Our target was the general stress protein from Bacillaceae.

Target sequence: MKQIHSIEEFNSILEEKSPAFLLKHSTTCPVSQAAYEEYESFTSSNSSVPAYFLTVQDARPVSNHVAEEYHIKHESPQAILFLNKDVVWHASHWKITEDSLAKAVSENS

Starting minibinder: SHELMKKLLIRAIKLAKAAPINEEVKMVARLPEYDNEKLVFSAMRKSPTKYIAHVIGDDGDPKAGALAEINENDEVDITMEIDGETYTVTVQ

In silico complex, binder last:
């Protein structure tokens, strides 16, 4: 999975990839670290959906852009599945698990 | 400093210690140092020896977090991150 740093990178992903995952990660939070580990484990074993992440500390403008454009309350950690430039699934905090990520792909593919 | 936040994080970890593995426990508090914002303390036991917790306010970002582990003396070692500062404590 790859880190993004700018709105331009985010927009390019949605133009070129469908479906795609984005994780909003907070590097100082143990809960976000747990979600990051679930996300990394799932996406390394299931490469059919391109996976990206941002850290809120590094990329606050991207995080805010996603919340505003797609009308999703900002949370961190937060995982979001995009399909055809729309949000089709999101989950936050403890709800980000290998199981929930797998179900998101299964139910939205 | 951060004494009330530390006490509440420790309490959340103790509640998670009494709960089944991977079952979230929650508490809610309002702290004067955060202008009485509604803060949700959420904790979970991740393994027989490991616990994690975080504190979420209205903005969706964590205000604080904790990692805890049971040590070789059957005590709980807790590391807390609160507003960029790290605190460590060992409790029974």
């Amino acid at each position: 999975m790859k880190q993004i740093h700018s709105i331009e990178e985010f927009n390019s992903i949605l133009e070129e990839k469908s479906p795609a995952f984005l994780l909003k990660h907070s590097t100082t939070c143990p809960v976000s670290q747990a979600a990051y580990e679930e996300y990394e484990s799932f996406t390394s074993s299931n490469s059919s959906v391109p996976a990206y992440f941002l850290t809120v500390q590094d990329a606050r403008p991207v995080s805010n852009h996603v919340a505003e454009e797609y009308h999703i309350k900002h949370e961190s950690p937060q995982a979001i599945l995009f399909l055809n430039k729309d949000v089709v699934w999101h989950a936050s905090h403890w709800k980000i698990t290998e199981d929930s990520l797998a179900k998101a792909v299964s139910e939205n593919s | 400093s951060h004494e009330l936040m530390k006490k509440l994080l420790i309490r959340a970890i103790k509640l998670a210690k009494a709960a089944p593995i991977n079952e979230e426990v929650k508490m809610v508090a309002r702290l004067p140092e955060y202008d009485n914002e509604k803060l949700v303390f959420s904790a979970m036991r991740k393994s027989p020896t490991k616990y994690i917790a975080h504190v979420i306010g209205d903005d969706g970002d964590p205000k604080a977090g904790a990692l805890a582990e049971i040590n070789e003396n059957d005590e709980v070692d807790i590391t807390m991150e609160i507003d960029g500062e790290t605190y460590t404590v060992t409790v029974q």

All structures, and all judgments of whether an edit raised, lowered or preserved binding, were computed rather than measured.

The first step was D61M, in a binder loop. The aspartate formed a salt bridge with the target's R60 and hydrogen bonds to its H74 and S76. Predicted affinity after D61M stood far below that of the starting design, which remained the template, meaning the best design so far. The variant could not be placed reliably on the target, probably because methionine could not replace those polar bonds.

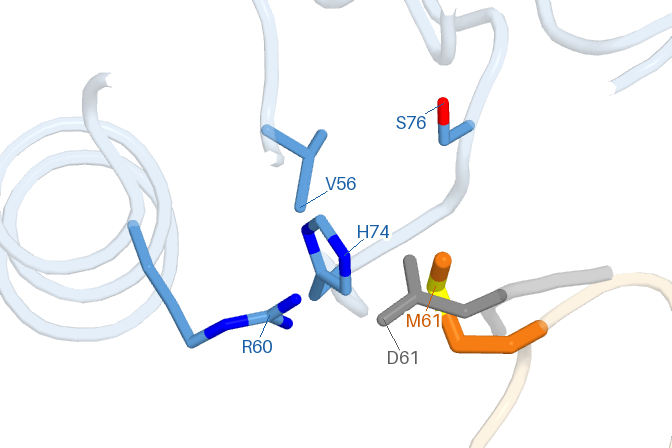
D61M beside target V56, R60, H74 and S76, with the old side chain gray, the new one orange and target residues blue. These views use one predicted model apiece and draw its polar contacts as dashes; a bond that most other predictions lack is treated as absent in the text.

Next came L67S, on the binder's fourth strand, where leucine only grazed target P30. This edit was expected to strengthen the complex greatly, and it entered the template. Serine rested against P30, so the smaller side chain may have let the strand sit closer to that target helix.

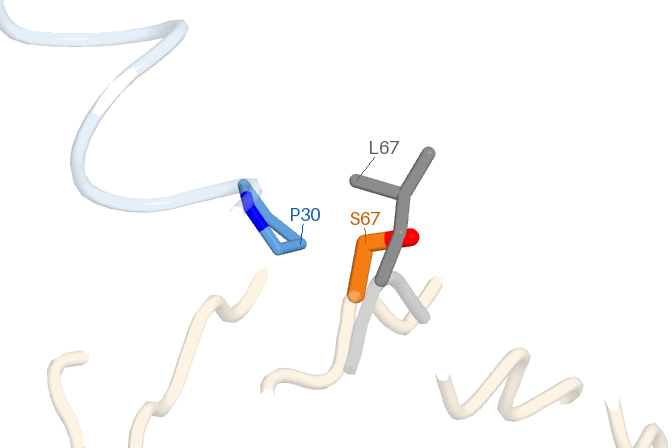
L67S beside target P30.

On the same strand, G65I replaced a glycine that also just brushed target P30. What followed for predicted binding was impairment. Isoleucine packed against target C29 and P30, but binder E24 lost its hydrogen bond to target W94, and binder P62 and S67 lost their packing on target S26 and P30, respectively. The added bulk apparently displaced other contacts.

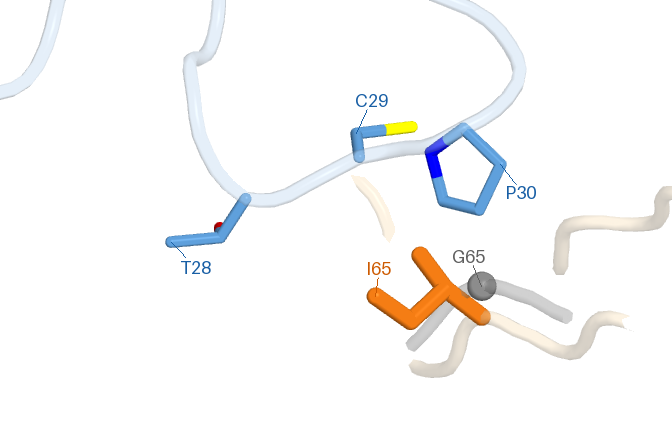
G65I with target T28, C29 and P30.

D61Y returned to the aspartate that engaged target R60, H74 and S76. The prediction: a far worse binder. No convincing arrangement of the complex emerged. Tyrosine can form hydrogen bonds, but it presumably lacked both the charge and the compactness this site called for.

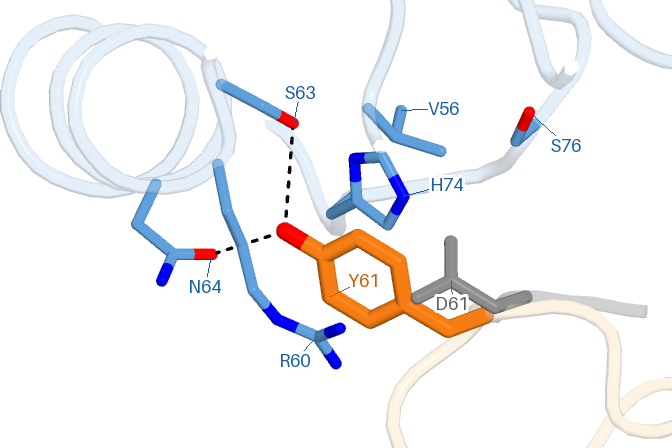
D61Y with target V56, R60, S63, N64, H74 and S76.

D61L exchanged that same salt-bridging aspartate for leucine. Computed affinity afterward stood far below the template's, and the binder's placement was again uncertain. Leucine roughly resembles aspartate in shape, so together with methionine and tyrosine it pointed to a need for the carboxylate itself.

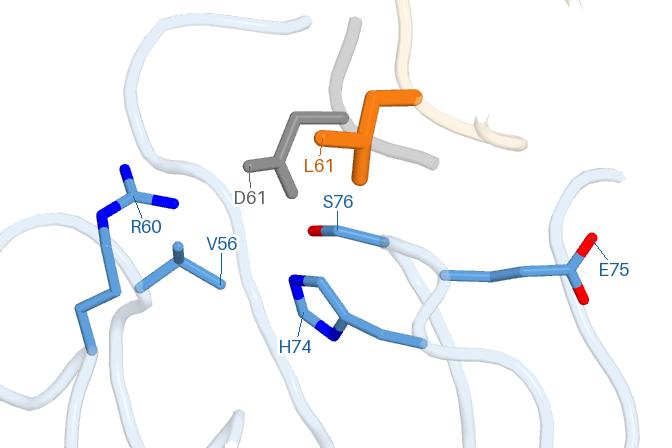
D61L with target V56, R60, H74, E75 and S76.

A53L took us to the binder's third strand, where alanine lightly touched target V31 and W94. The edit was expected to weaken the complex severely. There was no dependable structure to read contacts from, though leucine may simply have been too large for the space.

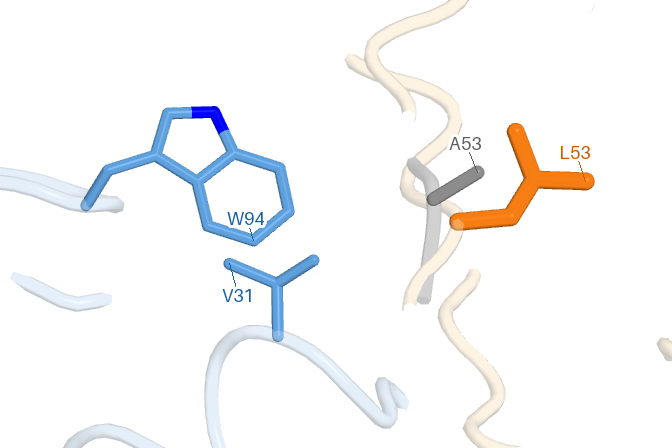
A53L laid onto the earlier design's pose, with target V31 and W94.

The binder was then changed by K63L, at a fourth-strand lysine with no lasting target contact. Modelled binding suffered. Leucine made no lasting contact either, and although binder I56 picked up packing against target H93, the contacts did not explain the decline.

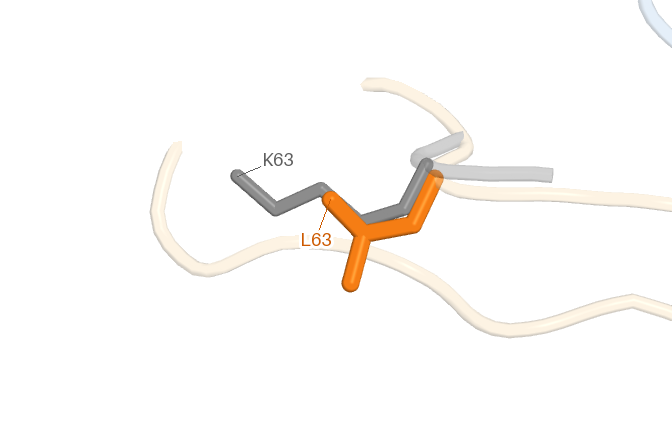
K63L, with no target residue near enough to draw.

D58E lengthened an acidic binder loop residue that skimmed target K73. The computed verdict: essentially no change in binding, and the template kept its aspartate. Glutamate skimmed K73 too, while binder D61 lost its hydrogen bond to target S76, suggesting that this particular bond was dispensable.

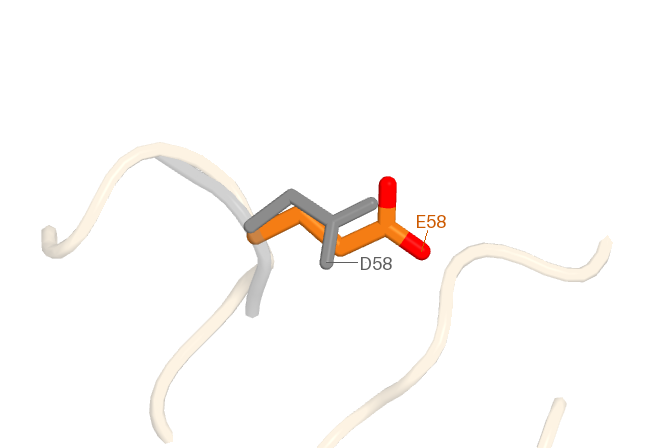
D58E, with no target residue within drawing range.

In that same loop, G60K replaced a glycine whose backbone hydrogen-bonded to the backbone of target S76. Predicted affinity fell far below the template's, and no well-defined bound position was found. Glycine can adopt backbone shapes that other residues resist, so lysine may have distorted the loop or crowded its approach.

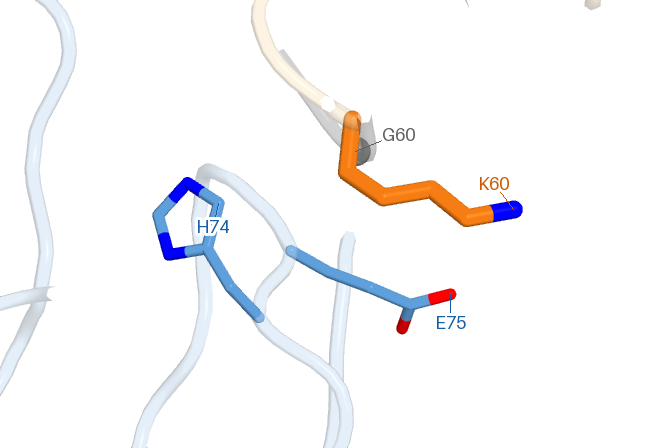
G60K with target H74 and E75.

Back on the third strand, H54L replaced a histidine lying against target V31 and H93. This was expected to weaken the complex greatly. Yet leucine touched both partners, and binder I56 gained packing on target H93. The contacts left the loss unexplained, although histidine's flat ring or polarity may have mattered.

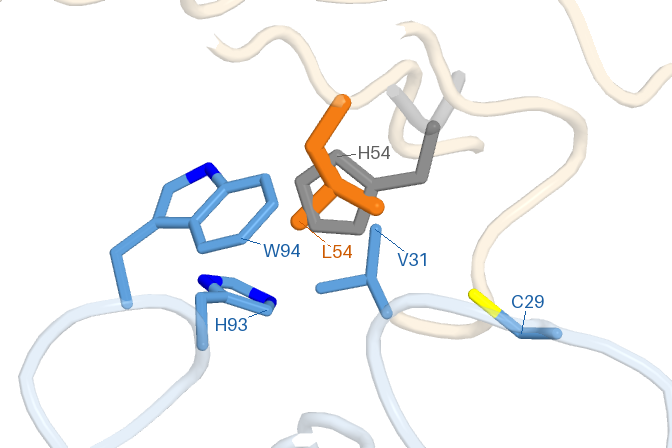
H54L with target C29, V31, H93 and W94.

The binder's second strand was changed by S42T, at a serine hydrogen-bonded to target W94. The consequence was poorer predicted binding. Threonine kept the bond and added packing on W94, so more contact did not mean a better fit. Perhaps its extra methyl group strained the local geometry.

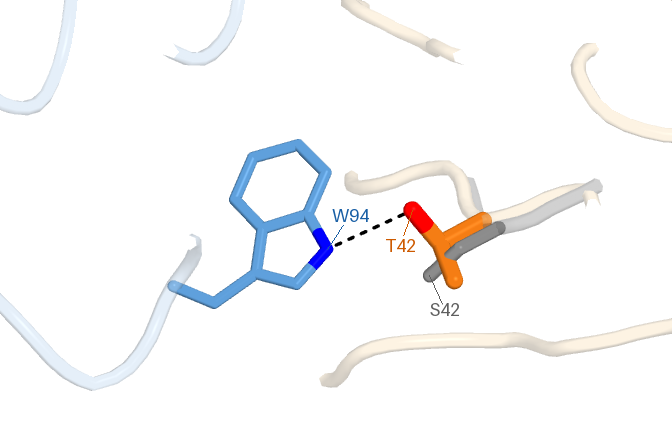
S42T beside target W94.

Two residues along, M44V replaced a methionine that leaned on target W94. The prediction: a much worse binder. The variant had no trustworthy placement on the target, and short, branched valine probably could not reach the tryptophan ring as flexible methionine had.

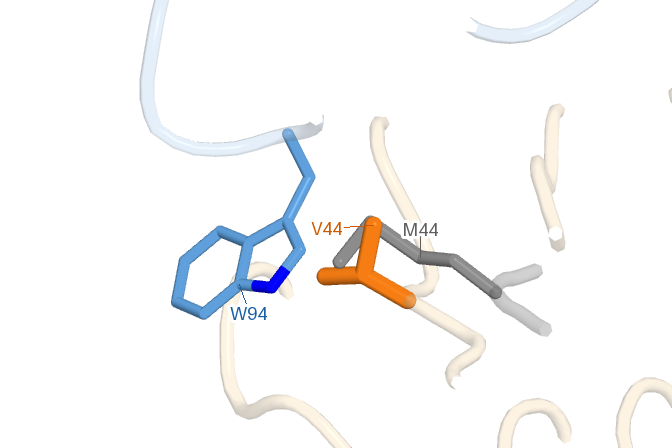
M44V beside target W94.

The next step, K38P, altered a binder loop lysine that made no consistent contact with the target. Modelled affinity stood about level with the template's, and the edit was not kept. Proline likewise made no regular contact, and the loop seemed to tolerate its rigidity.

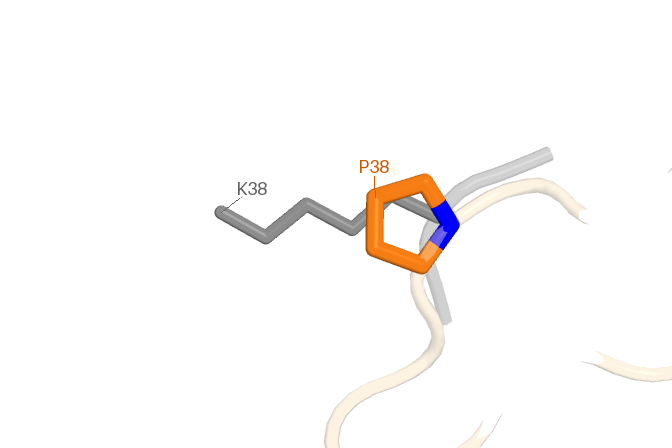
K38P, with no target residue close enough to show.

On the binder's fifth strand, E81F replaced a glutamate that scarcely reached target T28. The edit was expected to strengthen the complex, and it joined L67S in the template. Phenylalanine packed against target P30, binder I56 gained packing on target H93, and binder D61 lost its hydrogen bond to target S76. Aromatic rings often stack well on proline, which plausibly accounted for the gain.

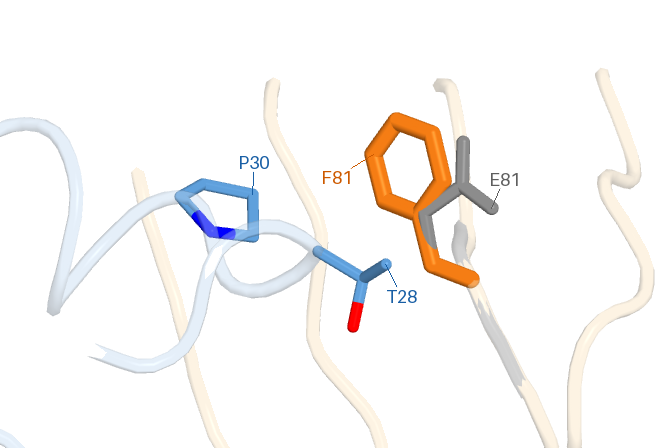
E81F with target T28 and P30.

The third strand was then changed by I52L, where isoleucine sat against target P30, V31 and W94. What followed was enhanced predicted binding, and this edit was carried forward too. Leucine kept V31 and W94 but gave up P30. Its different branching may have suited that hydrophobic surface, though the contacts alone did not show why.

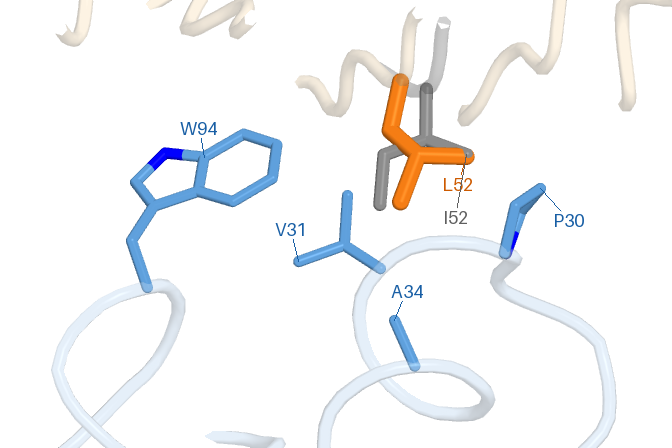
I52L with target P30, V31, A34 and W94.

D59S removed the charge from a binder loop residue in glancing contact with target H74. The computed result: no appreciable change in binding, so the template stayed as it was. Serine touched H74 just as lightly, suggesting that the charge contributed little here.

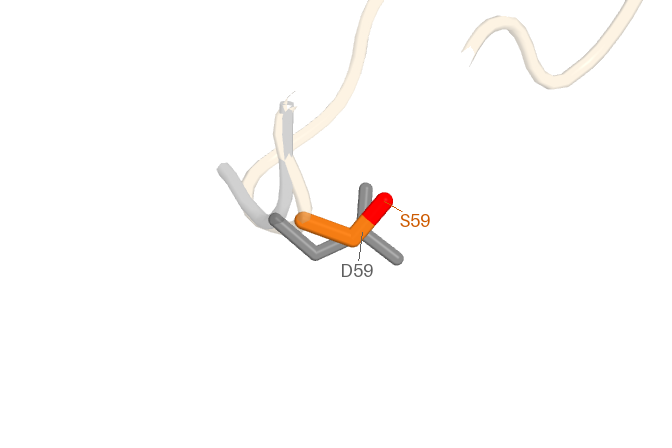
D59S, with no target residue near enough to draw.

The best design of the series therefore carried I52L/L67S/E81F. It was predicted to bind far better than the starting design, with a confidently modelled interface.

Its sequence: SHELMKKLLIRAIKLAKAAPINEEVKMVARLPEYDNEKLVFSAMRKSPTKYLAHVIGDDGDPKAGASAEINENDEVDITMFIDGETYTVTVQ

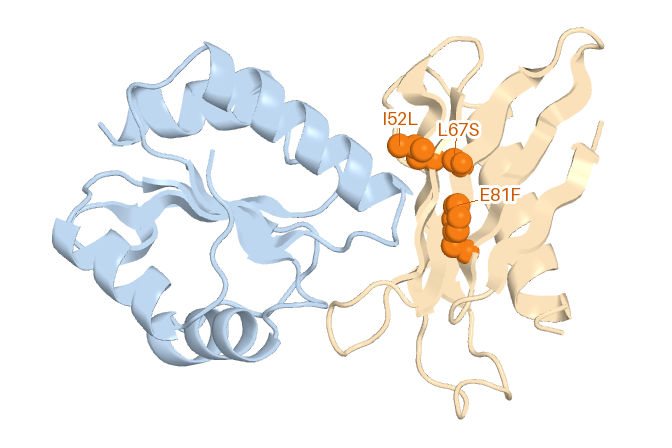
The whole final complex, with the target pale blue, the binder pale orange and the side chains of I52L/L67S/E81F as orange spheres.

So what did this target want from a binder? At its polar patch, the predictions favored an aspartate at binder position 61, pairing with target R60 and hydrogen-bonding to H74. On either side, binder G60 met the backbone of target S76, and binder P62 rested on target S26 and C29. Around target V31, H93 and W94, they favored a binder with leucine at 52, histidine at 54, a long methionine at 44 and a small hydrogen-bonding serine at 42, with binder E24 also lying against the tryptophan. Against target P30, they preferred a small serine at binder position 67 and an aromatic ring at 81.

The binder tolerated the edits tried at 38, 58 and 59 without predicted benefit. The predictions argued against hydrophobic or aromatic replacements at 61, added bulk at 42, 53, 60 or 65, valine at 44, and leucine at 54 or 63, even where such an edit added a contact.